Substitutions in an antibody Fv directed at a copper-binding protein

The target is the COP-associated protein (copper ion-binding protein) of Actinomycetota.

Target sequence: MSTTTATVTGMTCGCCVNKVRDKVGALPGVTDVAVDLDSGTVTVDGAPVERQALADAVAAAGFALAD

Starting Fv, with heavy (H:) and light (L:) chains each numbered sequentially and target residues left unprefixed: VH: EVQLVESGGGLVQPGGSLRLSCAASGFTLSNYRMHWVRQAPGKGLEWVASINTRLGVISYADSVKGRFTISADTSKNTAYLQMNSLRAEDTAVYYCARQERSRSSLDKGMTTYFGYWGQGTLVTVSS VL: DIQMTQSPSSLSASVGDRVTITCRASQSVEDWLAWYQQKPGKAPKLLIYSADTLQSGVPSRFSGSRSGTDFTLTISSLQPEDFATYYCQQSWYDPYTFGQGTKVEIK

Computed backbone of the complex, before any changes:
């Protein structure tokens, strides 16, 4: 069990949060995703997630990982 | 005490420009998403723009895209709305508002809403 | 864009009446709906957030509810100070949108 924390940019609304949660939550081994709209923080629990896979899921939701 | 004070409104001719200010006190502006909302005389509320300075996230209503620019100066704790190519339909009282968020819970996810508003500043676009 | 349709556009009621204002979203906005009160010449004031949660300092005669895409603001016993225009507002979709407003007049 691990926790990955990343920052997502571009989110402005509730549906943005939902899209990120859905796409990141679909990654293999992910058991939970928490998204905070104001801070942009995404917290991912479960199997370790490679950064590129996380970036791709966030991009598929229409947003980008911050550095 | 949280306070928002708009300024910079006035009378301007079509095609002209104005810059509105929203001076914030009682909180650090960069910790919140700030919004501009306008209300034409005798009409309802219309959302205009938002900015989250920490993340660099900006959004505009279609009616103002390309003409208005939202910005902030965190050293002055002030948000701005630069309005160019003004039209008669931009005539309104312009409010700034601070976005709040609710705490997420088992029964409800987080939501956002406007908890604090300024007094508004009137922009009149007329020949 | 999500259209928020309020009804009625205006109403008149007596002090003590139960008043109900509805707001219908053109698509689901989940619970990301707020209600505001605005008196003439003043900024809007938040009443309800998350569809049904009363903002601190707001009298308990105000309440909110949701059934699917239909949202209701209720004033259980109308008071003279409740003369105002009421707006719903969604923040689930960008751009954020408000209902057209409901003006409440006291008979």
């Amino acid at each position: 069990m691990s926790t990955t924390t990343a920052t997502v940019t571009g989110m402005t609304c509730g549906c943005c949060v939902n899209k990120v949660r859905d796409k990141v939550g679909a990654l293999p081994g992910v058991t939970d995703v928490a998204v905070d709209l104001d801070s942009g923080t995404v917290t991912v629990d479960g199997a370790p997630v490679e950064r590129q896979a996380l970036a791709d899921a966030v991009a598929a939701a229409g947003f980008a990982l911050a550095d | 005490e949280v306070q928002l004070v708009e300024s910079g409104g006035g009378l301007v001719q079509p095609g002209g420009s104005l810059r509105l200010s929203c001076a914030a006190s009682g909180f650090t502006l960069s910790n919140y998403r700030m919004h501009w909302v306008r209300q034409a005389p005798g009409k309802g509320l219309e959302w205009v723009a938002s900015i989250n300075t920490r993340l660099g996230v900006i959004s505009y209503a279609d009616s103002v895209k390309g003409r208005f620019t939202i910005s902030a100066d965190t050293s002055k704790n002030t948000a701005y709305l630069q309005m160019n190519s003004l039209r008669a339909e931009d005539t309104a009282v312009y409010y700034c508002a601070r976005q709040e968020r609710s705490r997420s819970s088992l029964d409800k996810g987080m939501t956002t809403y406007f908890g604090y508003w300024g007094q508004g500043t009137l922009v009149t676009v007329s020949s | 864009d999500i259209q928020m349709t309020q009804s009625p556009s205006s109403l008149s009621a007596s002090v003590g009446d139960r008043v109900t204002i509805t707001c219908r979203a053109s698509q689901s906005v989940e619970d990301w709906l707020a209600w505001y009160q605005q008196k003439p010449g003043k900024a809007p004031k938040l009443l309800i957030y998350s569809a049904d949660t009363l903002q601190s300092g707001v009298p308990s005669r105000f309440s909110g509810s949701r059934s699917g895409t239909d949202f209701t603001l209720t004033i259980s016993s109308l008071q003279p100070e409740d003369f105002a225009t009421y707006y719903c507002q969604q923040s689930w979709y960008d751009p954020y949108t408000f209902g057209q407003g409901t003006k409440v007049e006291i008979k």

All structures and binding effects described here are computed, not measured.

With H:N31D, H:G56D and H:M110P introduced, predicted affinity holds about steady. The starting Fv has no well-defined binding position, and in the mutant none of the new residues, in CDR-H1, CDR-H2 and CDR-H3 respectively, keeps in touch with the target. The starting design remains the parent sequence.

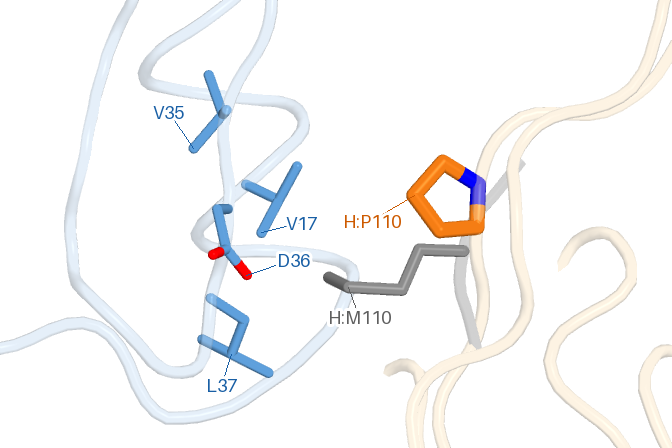
H:M110P near V17, V35, D36 and L37, with the old side chain gray, the new one orange and target residues blue. Here and below, any dashes link polar atoms that lie close in one sampled model; the description keeps to bonds found in a majority of the models.

Carrying H:G109L, the binder is expected to attach more firmly. Glycine offers no side chain at this CDR-H3 position, whereas leucine lies against N18 and R21 on the target's helix. Both are polar, but their methylene groups can support a hydrophobic neighbor, and this packing may help the Fv settle into place. The mutant becomes the parent sequence.

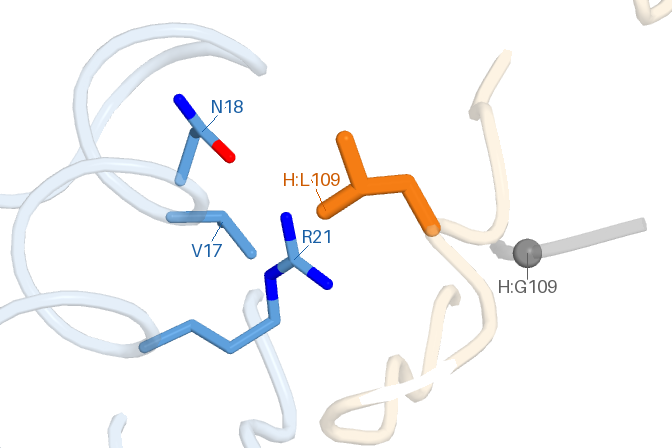
H:G109L with V17, N18 and R21.

In the model, the combination of H:G56D, H:E100G and L:W92F probably raises affinity. Position H:56 stays clear of the target, and H:100 gives up a marginal contact with D38. In CDR-L3, phenylalanine preserves tryptophan's backbone hydrogen bonds to G14 and C15 and its packing against these residues and N18. Elsewhere, H:R101 forms a salt bridge with D38, H:S105 meets A34 and L:E30 hydrogen-bonds to N18, while CDR-H3 loses backbone bonds to R21 and V33. Removing a carboxylate near D38 may relieve repulsion, but this mutant cannot apportion the credit. All three substitutions are carried forward.

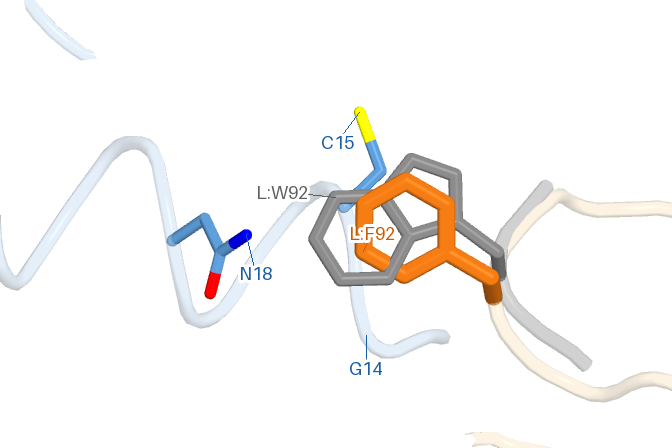
L:W92F with G14, C15 and N18.

The H:N52H mutant is predicted to bind more tightly than the parent sequence. Histidine, like asparagine, hydrogen-bonds from CDR-H2 to the backbone of D38, so the difference appears to lie nearby. H:R103 replaces H:R101 as the salt-bridge partner of D36 and also packs against it, and H:S102 now bonds to the L37 backbone through its side chain instead of its main chain. The ring may favor this arrangement of CDR-H3. The substitution is retained.

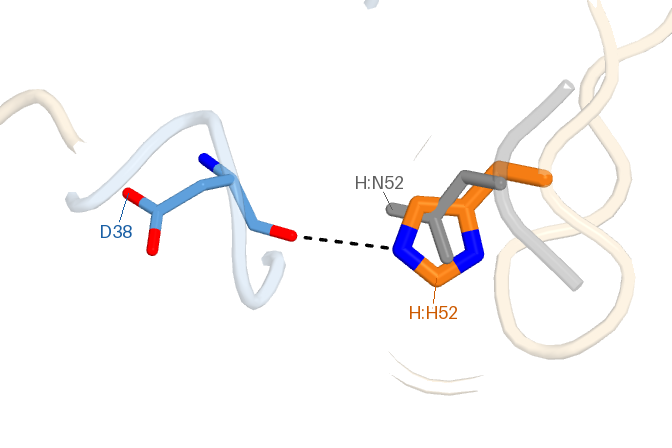
H:N52H with D38.

For H:M110P alone, the prediction is that binding deteriorates sharply. Neither methionine nor proline makes a lasting target contact, yet H:S102 loses its bond to L37 and H:R103 lets go of D36. Proline restricts the backbone and lacks an amide hydrogen, so it plausibly distorts CDR-H3, a cost perhaps hidden in the first mutant, whose parent had no settled position to lose. Methionine stays.

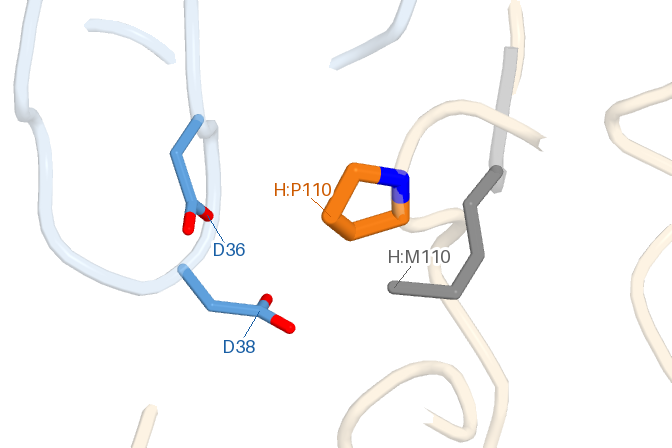
H:M110P with D36 and D38.

With the reversion L:F92W introduced, computed affinity falls steeply. Tryptophan makes the same contacts with G14, C15 and N18, but H:R33 shifts from T12 to the M11 backbone and H:R103 no longer packs against D36. New hydrogen bonds from H:Q99 to D38 and L:D94 to T12 do not compensate. The larger ring may seat the Fv differently, and phenylalanine is kept.

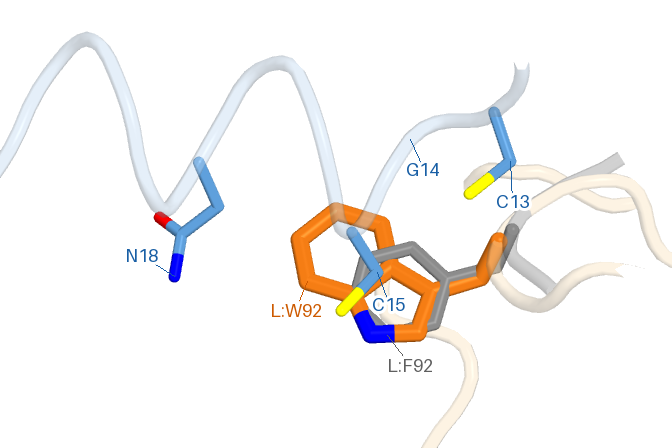
L:F92W with C13, G14, C15 and N18.

Carrying H:T53V, H:M110P and H:T112V, the binder is expected to hold much less firmly. It shifts on the target, bringing H:P110 against D36 and L37, while H:V112 only grazes T12 and L37, the latter of which threonine had packed against. Position H:53 makes no lasting contact with either side chain. H:R33 leaves T12 and H:S102 loses its bond to L37. Since the proline is costly by itself, the valines cannot be judged, and the mutant is set aside.

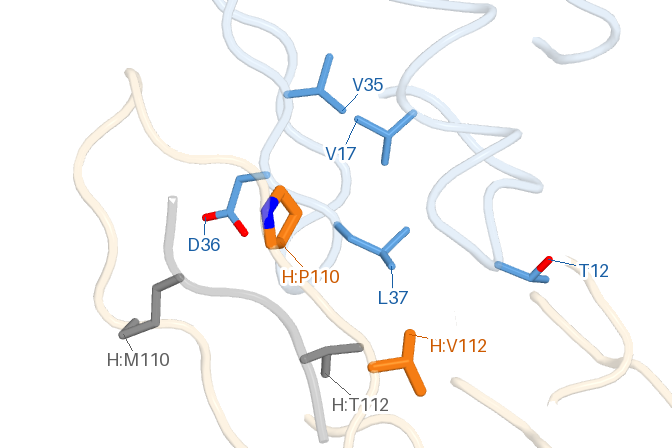
H:M110P and H:T112V with T12, V17, V35, D36 and L37, the old binder laid onto the new pose.

According to the model, H:N31D, H:R101K and H:S102G together probably lower affinity a great deal. All three sites face D38. Aspartate loses the faint contact made by H:N31, lysine only brushes the residue that arginine packed against, and glycine forfeits the serine's hydrogen bonds to L37 and D38. H:H52 also releases D38. The grip on this target loop seems to unravel, though no single substitution can be blamed, and none is kept.

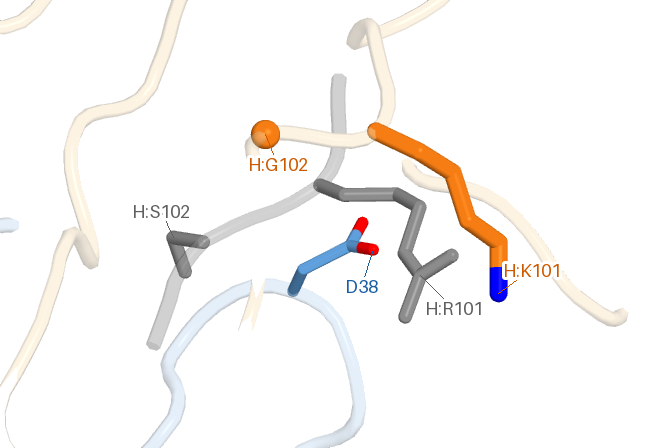
H:S102G and H:R101K with D38, the old binder laid onto the new pose.

The H:L106R mutant is predicted to be far looser than the parent sequence. Leucine packs against D32, on a target strand, and hydrogen-bonds to it through its own backbone. Arginine might seem a natural partner for aspartate, but it forms no salt bridge and only skims D32 and V33. Compact packing apparently matters more here than opposite charge, so leucine remains.

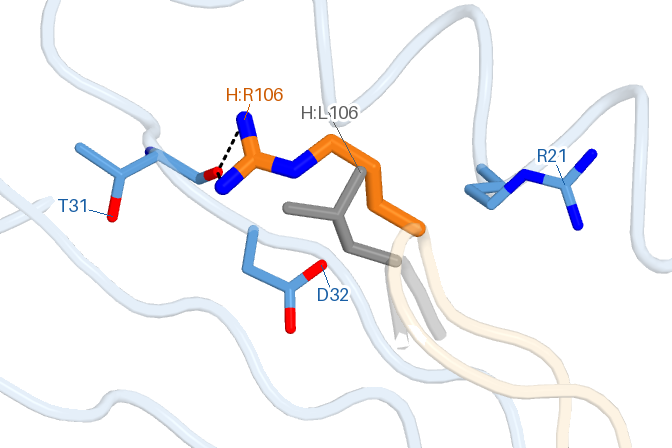
H:L106R with R21, T31 and D32.

For L:D94E, modelled binding worsens markedly. Both acids rest against T12, so the direct contact does not explain the result. However, L:Y96 comes away from C13, and the contacts of H:S102 with L37 and H:R103 with D36 diminish. The extra methylene may be hard to accommodate, and aspartate is retained.

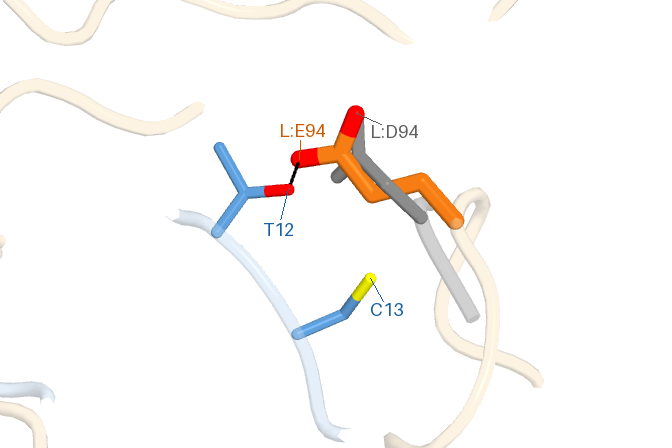
L:D94E with T12 and C13.

With L:Y93E introduced, predicted affinity drops substantially. Tyrosine packs against C15, whereas glutamate makes only a glancing contact with C13, and neighboring L:F92 loses its packing on N18. A broad aromatic face probably suits the cysteine's polarizable sulfur better than a carboxylate that prefers water. The parent sequence is unchanged.

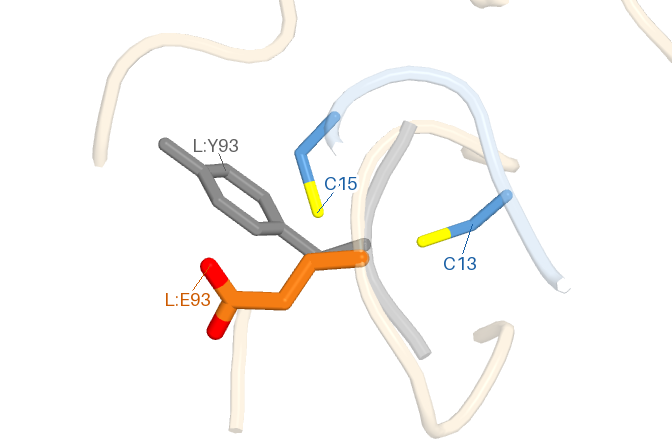
L:Y93E with C13 and C15.

Carrying L:F92L, the binder is expected to attach far more weakly. Leucine keeps the backbone bonds and packing at G14 and C15 but does not reach N18, and L:W32 loses contact with L37. Together with the tryptophan mutant, this suggests a site sensitive to size and shape, which a phenyl ring fits best of the three. Phenylalanine stays.

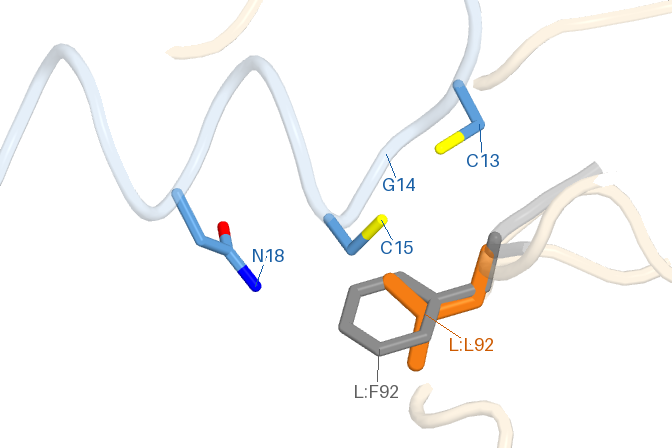
L:F92L with C13, G14, C15 and N18.

In the model, H:S105T probably reduces affinity greatly. Threonine sits against A34 just as serine does, but H:R103 surrenders D36 to H:R101, and H:S102 returns to a main-chain bond with L37. This resembles the arrangement before H:N52H, suggesting that one added methyl group can disturb the loop. The substitution is not adopted.

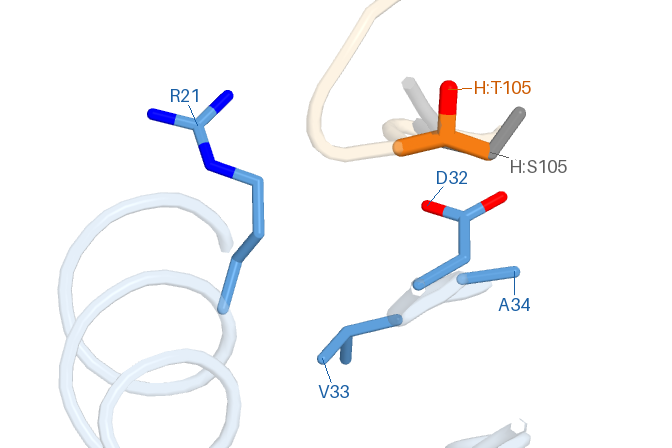
H:S105T with R21, D32, V33 and A34.

The L:Y96V mutant is predicted to bind much less tightly than the parent sequence. This CDR-L3 tyrosine hydrogen-bonds to the T12 backbone and packs against C13. Valine has neither its reach nor its hydroxyl, and the model no longer places the binder with confidence. The tyrosine, which is kept, likely serves as an anchor.

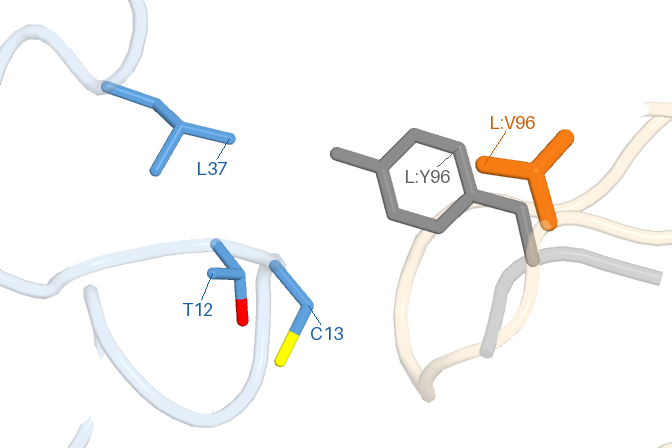
L:Y96V with T12, C13 and L37.

For H:N31D, H:R101K and H:M110P together, computed binding declines severely. The contact of H:31 with D38 stays faint, that of H:101 becomes faint, and proline remains off the target. H:R33 again leaves T12, and H:S102 loses its bond to L37. The proline could account for the decline, leaving the other substitutions unresolved. None is carried forward.

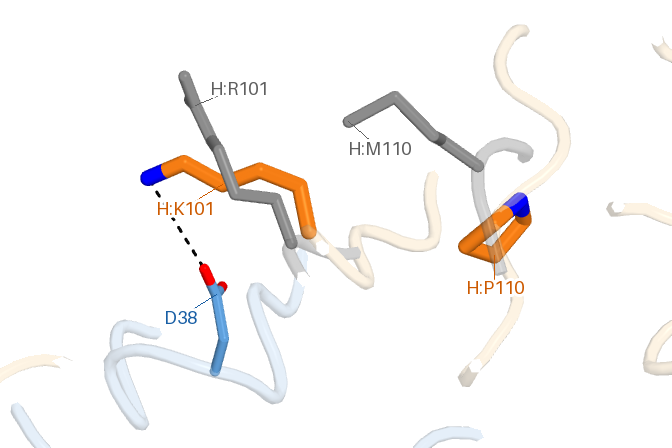
H:R101K and H:M110P with D38.

With H:S105E introduced, predicted affinity falls a long way. Glutamate abandons the serine's contact with A34, while H:H52 loses its bond to D38 and H:R33 moves off T12. A longer, negative side chain is probably ill suited to a strand bearing D32 and D36, and the threonine result also points to a need for small size. Serine remains.

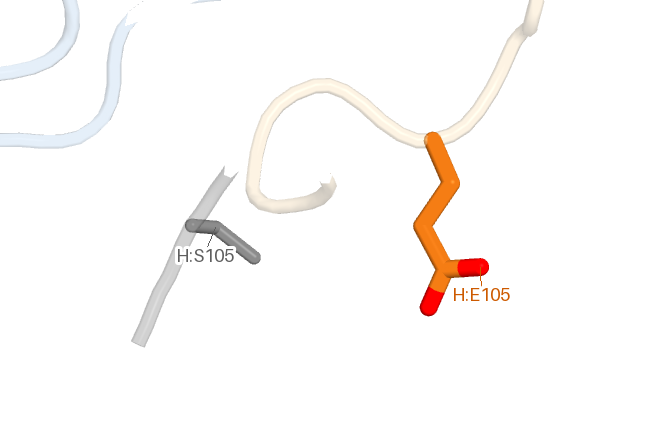
H:S105E, with the old binder laid onto the new pose and no target residue close enough to be drawn.

The best design overall is the H:N52H mutant, which also carries H:G56D, H:E100G, H:G109L and L:W92F. It has a confidently modelled interface and is predicted to bind far better than the starting Fv.

Final sequence: VH: EVQLVESGGGLVQPGGSLRLSCAASGFTLSNYRMHWVRQAPGKGLEWVASIHTRLDVISYADSVKGRFTISADTSKNTAYLQMNSLRAEDTAVYYCARQGRSRSSLDKLMTTYFGYWGQGTLVTVSS VL: DIQMTQSPSSLSASVGDRVTITCRASQSVEDWLAWYQQKPGKAPKLLIYSADTLQSGVPSRFSGSRSGTDFTLTISSLQPEDFATYYCQQSFYDPYTFGQGTKVEIK

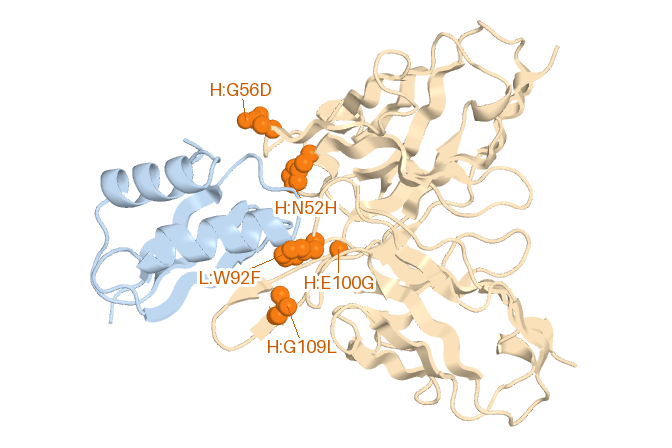
The final complex, with the target pale blue, the binder pale orange and side chains that differ from the start as orange spheres.

The predictions favor a binder that grips two stretches of this target. Around T12 to N18, they favor aromatic side chains from CDR-L3: phenylalanine at L:92 against G14, C15 and N18, tyrosine at L:93 against C15, and tyrosine at L:96 on T12 and C13. The short aspartate at L:94 is preferred beside T12. H:R33, H:V57, L:E30 and L:W32 add contacts here, though none is varied.

From D32 to G40, they favor backbone hydrogen bonds and close packing, with leucine at H:106 on D32, a small serine at H:105 on A34, and histidine at H:52 on D38. H:R101, H:S102 and H:R103 hold D36 to D38, though none is tested alone. Leucine at H:109 helps when introduced, despite making no steady contact in the final complex. The changes to avoid are proline at H:110, charged replacements at L:93, H:105 or H:106, loss of the L:96 tyrosine, and even modest changes of size at L:92, L:94 or H:105, which can preserve a local contact while loosening others across the interface.